# Side-chain swaps in a minibinder against an Ignisphaera aggregans metallopeptidase

The target is a metallopeptidase from Ignisphaera aggregans, possibly a single domain of the protein, and the binder is a helical miniprotein of 74 residues. Every structure and effect described here comes from computation, not measurement.

Target sequence: MLRYIIDRNIYDVLKDIVTTLDDVFSYILIDRVVVVRSYGSKTKALARIHALPSIWRYVLGKEAMYAIEVVDENFSKLGRDEQIKVLIHELLHIPFKFSGGLRGHGAYVNSRVVDRLYRIYISRKRING

Starting binder: NALADAHIKDVEEAIRGMNANPEQAKKLKKVLKAFKKDLKKAIKAGASDDQLFDIYQFYKIELAVLKDKIEASQ

Folding the sequences together gives this model.
Amino acid sequence: MLRYIIDRNIYDVLKDIVTTLDDVFSYILIDRVVVVRSYGSKTKALARIHALPSIWRYVLGKEAMYAIEVVDENFSKLGRDEQIKVLIHELLHIPFKFSGGLRGHGAYVNSRVVDRLYRIYISRKRING
Amino acid sequence: NALADAHIKDVEEAIRGMNANPEQAKKLKKVLKAFKKDLKKAIKAGASDDQLFDIYQFYKIELAVLKDKIEASQ
Repeated sequence: MLRYIIDRNIYDVLKDIVTTLDDVFSYILIDRVVVVRSYGSKTKALARIHALPSIWRYVLGKEAMYAIEVVDENFSKLGRDEQIKVLIHELLHIPFKFSGGLRGHGAYVNSRVVDRLYRIYISRKRING
Repeated sequence: NALADAHIKDVEEAIRGMNANPEQAKKLKKVLKAFKKDLKKAIKAGASDDQLFDIYQFYKIELAVLKDKIEASQ
């Protein structure tokens, strides 16, 4: 049976990524992103991003929102460095206008961009941290 | 194109905020020139706002790398 919890610890990591990479991620409205941890999933995915559908935004009177799901069975096995890369990857799916859609894999959402952003993030954390 | 103009202004402002030496300034000028060229080409090809943002963000990543190198050289 699929089960979710709000993951404040991973949310704090996500917020730190967006703050540290603010020159690239300034368009991310972190207060409109939530992190959930899922249990009982059979997927091979490490994480998934969910956009609040437009009909529900209208019905609930909400702005665009995103949930980043970390799949405990797979995500918990990763070292922190790999967890950060997974979170960067999910952030890249969020479009510029924060429009409630998702960007697909391709020229922008790919492993090379993730690796570049990760190296910048780590470099800045060592200098400032 | 108003969106492209806004993206160009943001990149120009980011470059002006860097304390670049003459060699670094030459490299930043090349990056700005390449960015403007890619935006112009994309606009001629009928690019969407999201596609223009993809180009903008690619160059913001390039600039983040250069910003950190410039700060390290201070």

The starting design lies against the target mainly along its third helix. At one end, binder F53 rests on target Y27, F96 and R103, with binder H7, from the first helix, also against F96. Binder D54 pairs with target R103. In the middle, binder Q57 makes hydrogen bonds and I61 makes nonpolar contacts around target V24 and Y108. Farther along, binder E62, V65, K67 and D68 face the target helix carrying R116, I120 and R124.

Each round makes one swap in the working design, the best-ranked binder up to that point.

## The contact face of the third helix

Round 1 swaps A to V at position 64, where the binder's alanine only grazes target D23, V24, I120 and R124. The prediction is a large regression from the working design. The variant has no reliable placement on the target, perhaps because a branched side chain crowds a spot where the two proteins come close.

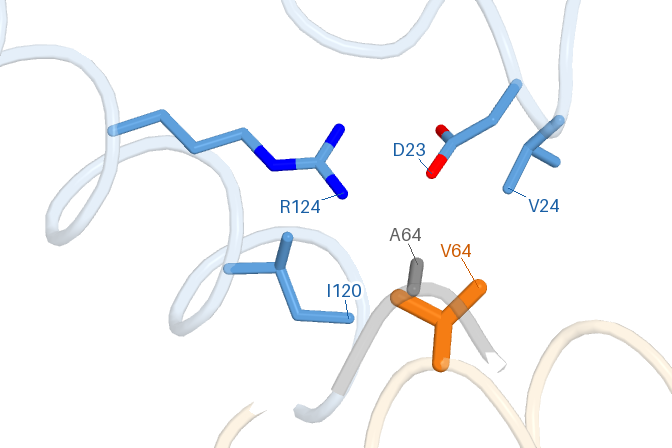
A to V at binder position 64, with the old side chain in gray, the new one in orange and target D23, V24, I120 and R124 in blue. Dashes in these pictures mark polar contacts in a single prediction; only those that persist from model to model count as bonds in the text.

Round 2 swaps E to L at position 62, where the glutamate forms a salt bridge with target R116. Predicted affinity falls sharply, and no dependable bound arrangement emerges. Leucine cannot offset the arginine's positive charge, which may contribute to the loss.

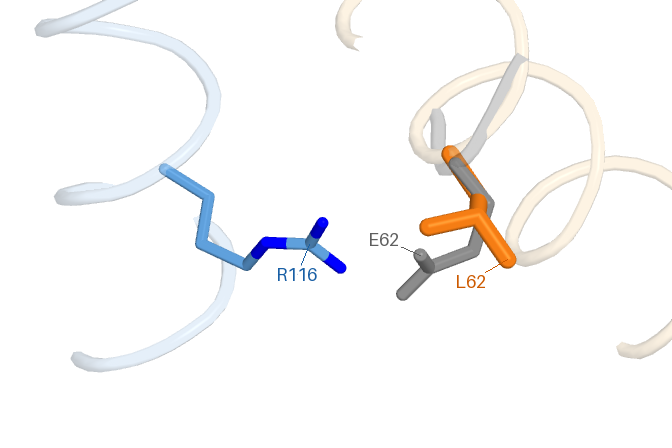
E to L at position 62, overlaid on the earlier pose, beside target R116.

Round 3 swaps Q to E at position 57. The glutamine hydrogen-bonds to the target's V24 backbone and to Y27, R103 and Y108, and lies against both tyrosines. In the model, the variant badly underperforms the working design, and its position is uncertain. Glutamate keeps the shape but cannot donate a hydrogen bond, and its charge is probably costly in an enclosed site.

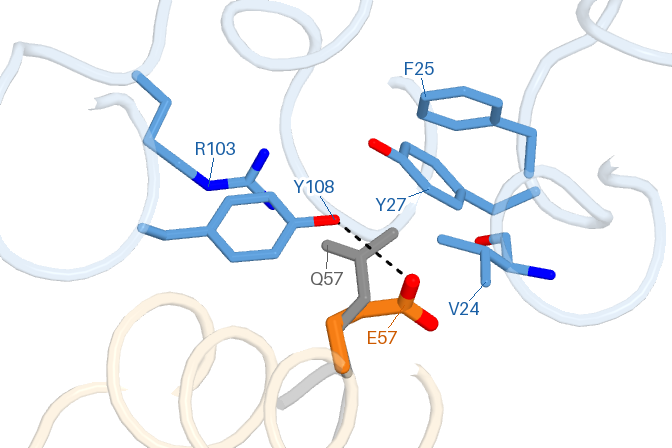
Q to E at position 57, with target V24, F25, Y27, R103 and Y108.

Round 4 swaps I to Q at position 61, which nestles against target V24, Y108 and L117. Binding is predicted to be much weaker, with no trustworthy complex. A polar amide likely fits this largely nonpolar patch less well than isoleucine does.

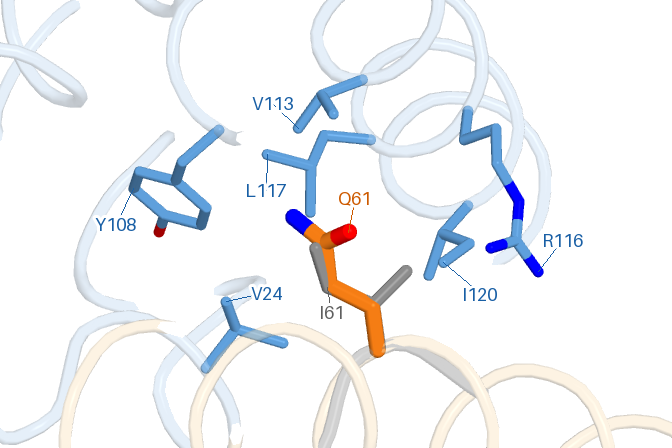
I to Q at position 61, overlaid on the earlier pose, with target V24, Y108, L117 and their neighbors.

Round 5 swaps A to P at position 64, the alanine lightly touching target D23, V24, I120 and R124. The model reports severely impaired binding and cannot place the variant with confidence. Proline tends to disrupt helices and, like valine, is bulkier than alanine, so the site seems to need a small, helix-friendly residue.

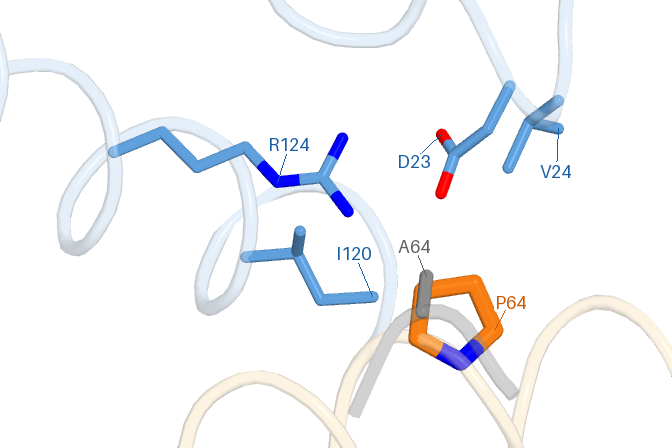
A to P at position 64, with target D23, V24, I120 and R124.

Round 6 swaps F to V at position 53, where the ring rests on target Y27, F96 and R103. The computed result is a major step back, without a settled binding mode. Valine is nonpolar but probably too short to reach these loop residues.

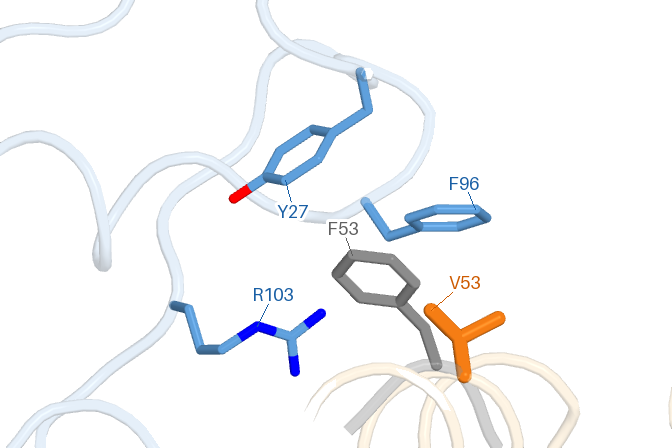
F to V at position 53, with target Y27, F96 and R103.

Round 7 swaps E to A at position 62, the salt-bridge partner of target R116. Modelled affinity drops steeply, and the docking is unreliable. Since small alanine fares as poorly as leucine, the missing glutamate is a likelier cause than the size of its replacement.

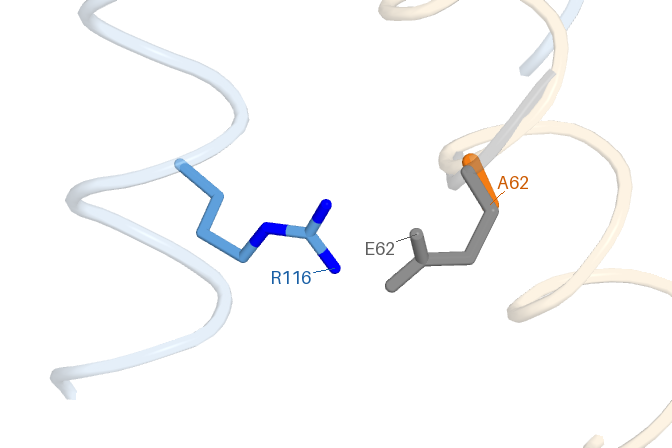
E to A at position 62, overlaid on the earlier pose, beside target R116.

Round 8 swaps I to E at position 61, in contact with target V24, Y108 and L117. The variant is predicted to fall far short of the working design and finds no convincing position. As with glutamine, a polar group probably suits the patch poorly, and burying a charge would add to the cost.

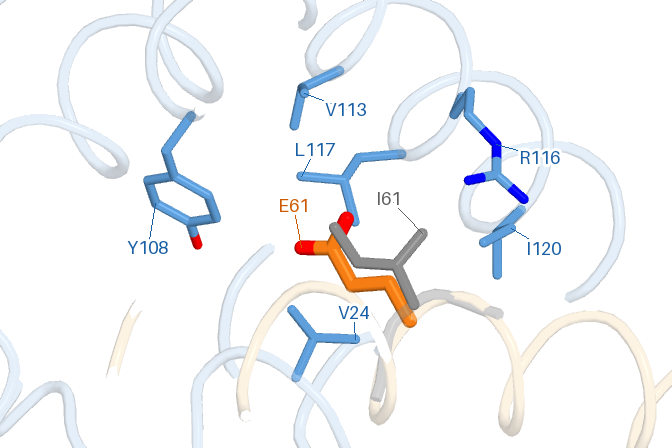
I to E at position 61, overlaid on the earlier pose, with target V24, Y108, L117 and their neighbors.

Round 9 swaps K to H at position 60, where the lysine just brushes target D23 and V24. Expected binding is far weaker, and the complex is poorly defined. Such light contacts do not explain the loss, although the lysine's charge may complement D23.

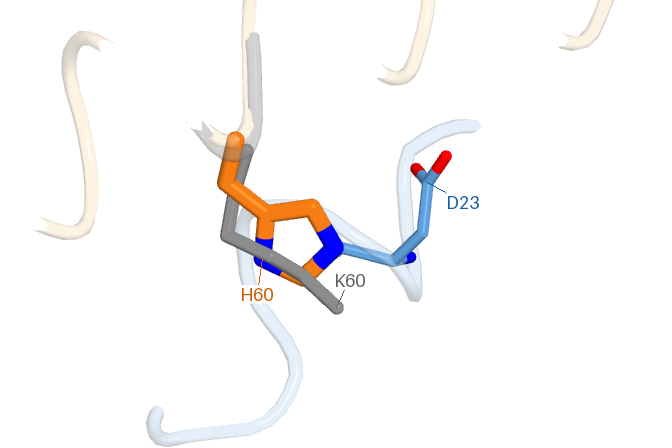
K to H at position 60, beside target D23.

Round 10 swaps D to F at position 68. The aspartate lies against target R124 and forms a salt bridge with it. Computed binding is heavily impaired, with no credible placement. An aromatic ring can stack on arginine, but here that apparently cannot replace the charge pair.

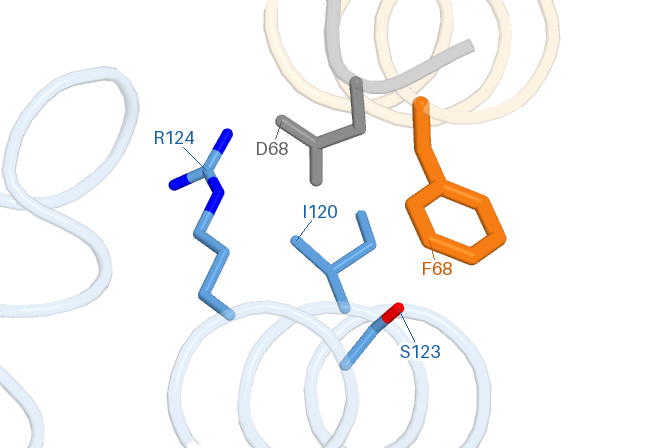
D to F at position 68, with target I120, S123 and R124.

Round 11 swaps Q to N at position 57, whose hydrogen bonds reach the target's V24 backbone, Y27, R103 and Y108. The prediction is a large setback. Asparagine still touches and hydrogen-bonds to Y108 but loses the other partners. Together with the glutamate variant, this suggests that the site needs both the amide and the length of glutamine.

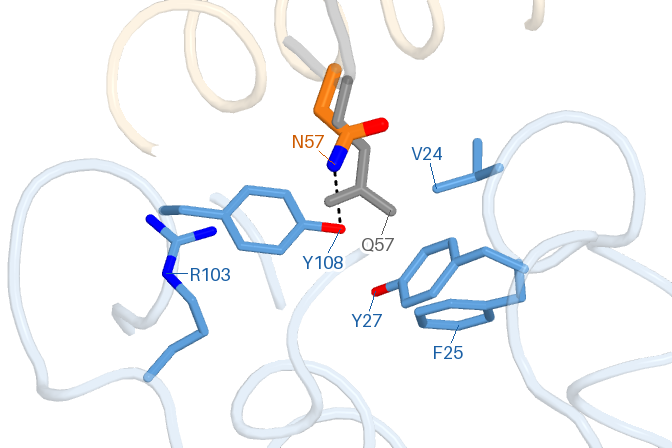
Q to N at position 57, with target V24, F25, Y27, R103 and Y108.

## The side facing target R116, I120 and D23

Round 12 swaps V to E at position 65, where the valine leans on target I120. Predicted affinity increases, and this variant becomes the working design. E65 keeps the I120 contact and adds a salt bridge to target R116, probably because its carbon stem can cover the isoleucine while its acidic tip reaches the arginine. The gain comes even though binder Q57 loses contact with target Y27 and its hydrogen bond to R103.

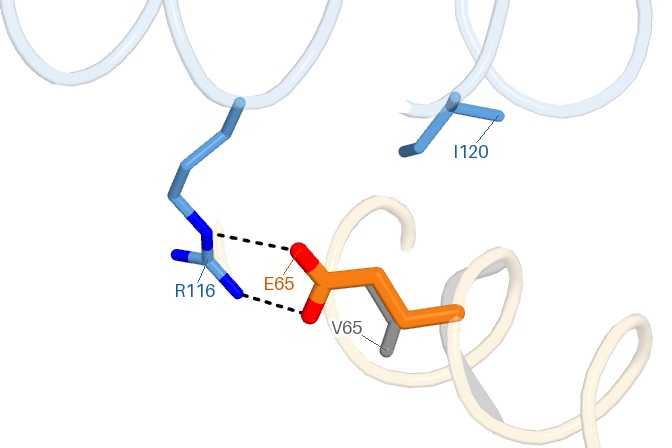
V to E at position 65, with target R116 and I120.

Round 13 swaps K to F at position 67, which in the working design only skims target D23. The variant underperforms by a wide margin in the model. F67 makes no lasting contact with the target, while binder Q57 settles against target V24 and binder D68 stops resting on target R124. The ring may simply be left exposed, but these shifts do not clearly account for so large a loss.

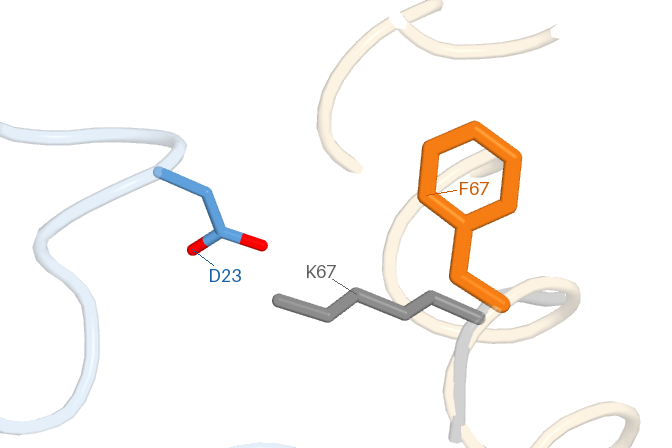
K to F at position 67, beside target D23.

## The edge at target R103

Round 14 swaps D to T at position 54, where the aspartate forms a salt bridge with target R103. Binding is predicted to be stronger, and T54 joins E65 in the working design. The threonine hydrogen-bonds to R103 and lies against target Y108, while binder D50 takes over the salt bridge. Binder Q57 regains its hydrogen bonds to target Y27 and R103 but gives up the one to the V24 backbone. The likely benefit is added packing with the arginine's charge still matched.

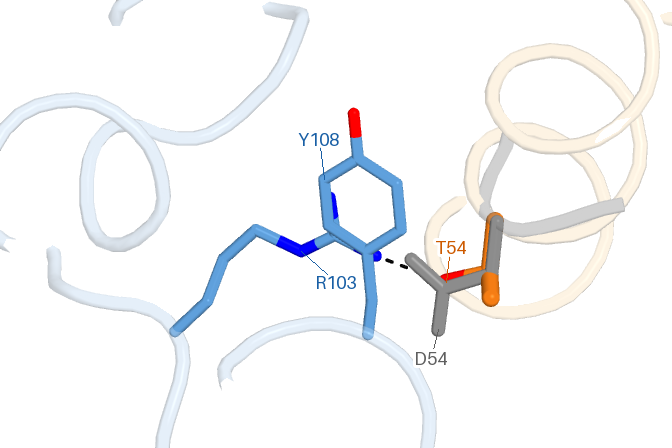
D to T at position 54, with target R103 and Y108.

## The binder's second helix

Round 15 swaps F to L at position 35, which has no persistent contact with the target. The model shows essentially unaltered binding, and the working design keeps F35. Leucine also stays clear of the target, so this conservative change probably leaves the binding face undisturbed.

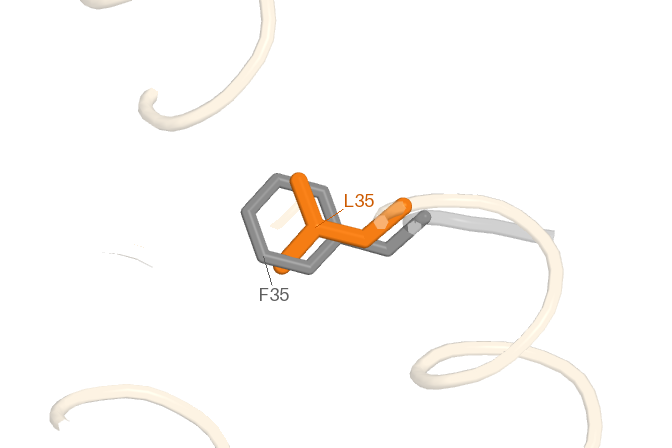
F to L at position 35, with no target residue close enough to draw.

## Along the target's helices and loops

Round 16 swaps E to F at position 62, which by now makes only marginal contact with target R116. The computed outcome is a severe regression, with no reliable bound structure. Leucine, alanine and phenylalanine all do poorly here, and a direct salt bridge cannot be the whole explanation. E62 may help through longer-range attraction or by supporting the binder's own helix.

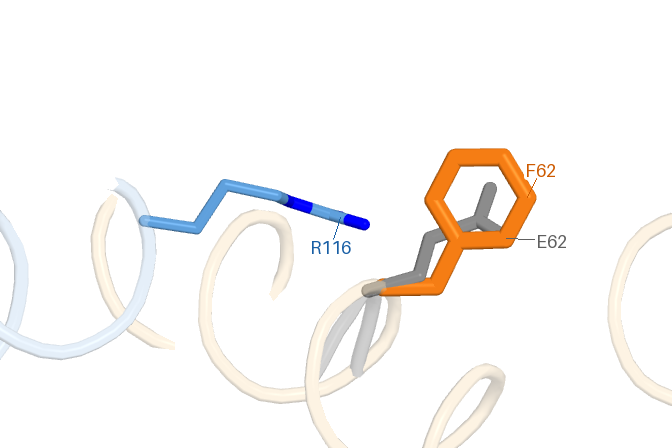
E to F at position 62, overlaid on the earlier pose, beside target R116.

Round 17 swaps F to M at position 53, now resting on target Y27 and F96. Modelled affinity rises, and M53 is carried forward with T54 and E65. The methionine lies along target F96 and K97. Binder Q57 recovers its hydrogen bond to the target's V24 backbone and meets F96, while losing its bonds to Y27 and R103, and binder I61 leaves target Y108. Methionine has the reach that valine lacks, and its flexibility may let it follow the loop better than a rigid ring.

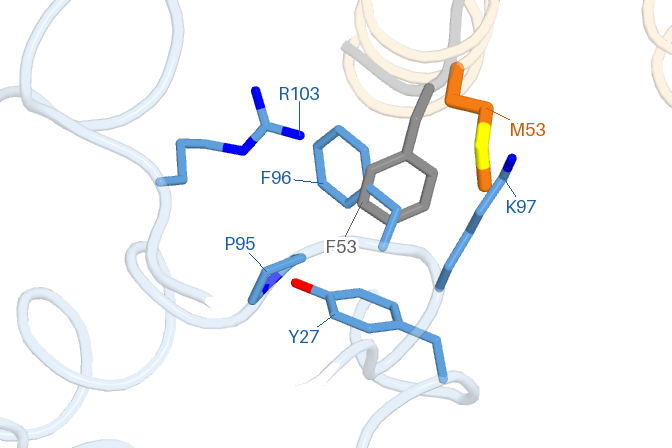
F to M at position 53, with target Y27, P95, F96, K97 and R103.

Round 18 swaps I to V at position 61, which sits against target V24, R116 and L117. The variant is predicted to perform far below the working design. Valine keeps R116 and L117 but no longer reaches V24. Binder Q57 loses its hydrogen bonds to the target's V24 backbone and Y108, and binder E65 stops leaning on target R116. Binder Y56 meets target F96, while binder K67 comes near the like charge of target R124. Nonpolar character alone seems insufficient, as a single missing carbon appears to unseat the helix.

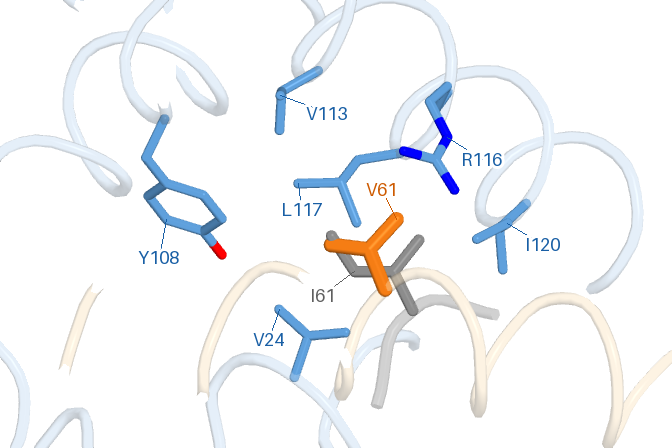
I to V at position 61, with target V24, R116, L117 and their neighbors.

Round 19 swaps D to L at position 50, the salt-bridge partner of target R103. Predicted binding is much weaker, and the variant cannot be placed reliably. With threonine at binder position 54, removing D50 probably leaves the arginine without an acidic partner.

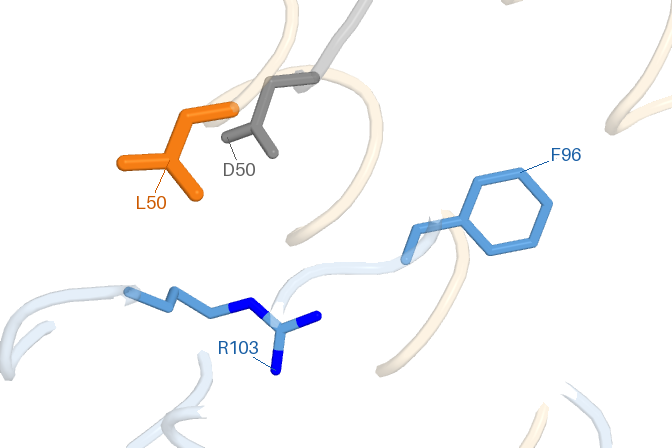
D to L at position 50, with target F96 and R103.

## The resulting design

The best design is that of round 17, combining F to M at position 53, D to T at position 54 and V to E at position 65. It is predicted to bind far better than the starting design, and its interface is modelled with confidence.

Final binder: NALADAHIKDVEEAIRGMNANPEQAKKLKKVLKAFKKDLKKAIKAGASDDQLMTIYQFYKIELAELKDKIEASQ

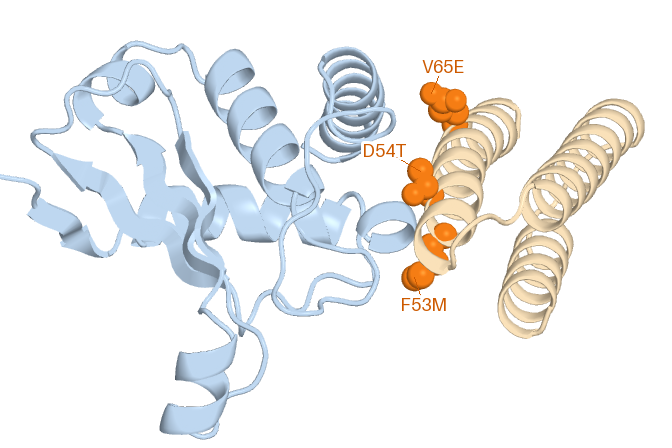
The whole final complex, with the target in pale blue, the binder in pale orange and the side chains that differ from the start as orange spheres.

## What the target wants from a binder

The predictions favor a helix with a closely fitted center. Binder position 61 needs the size and nonpolar character of isoleucine against target V24, R116 and L117. Position 57 needs glutamine's long, neutral amide, which in the final design bonds to the target's V24 backbone and Y108. Position 53 calls for a long nonpolar side chain, with methionine preferred along target F96 and K97. Binder F58 covers target A107, Y108 and V113, though no swap tests it.

Around this center, the predictions favor acids facing the target's basic residues: binder D50 with R103, E65 with R116, D68 with R124 and the untested D49 with K97. Glutamate is also preferred at position 62. Threonine is favored over aspartate at position 54 with D50 available to pair with R103, although T54 is not among the final design's main contacts.

The changes to avoid, by the same predictions, are shorter side chains at binder positions 53, 57 and 61, a charge at 57, polar groups at 61, and nonpolar replacements for the acids at 50, 62 and 68. Light contact does not make a position free to change: A64, K60 and K67 hardly meet the target, yet every swap tried there is predicted to weaken binding greatly.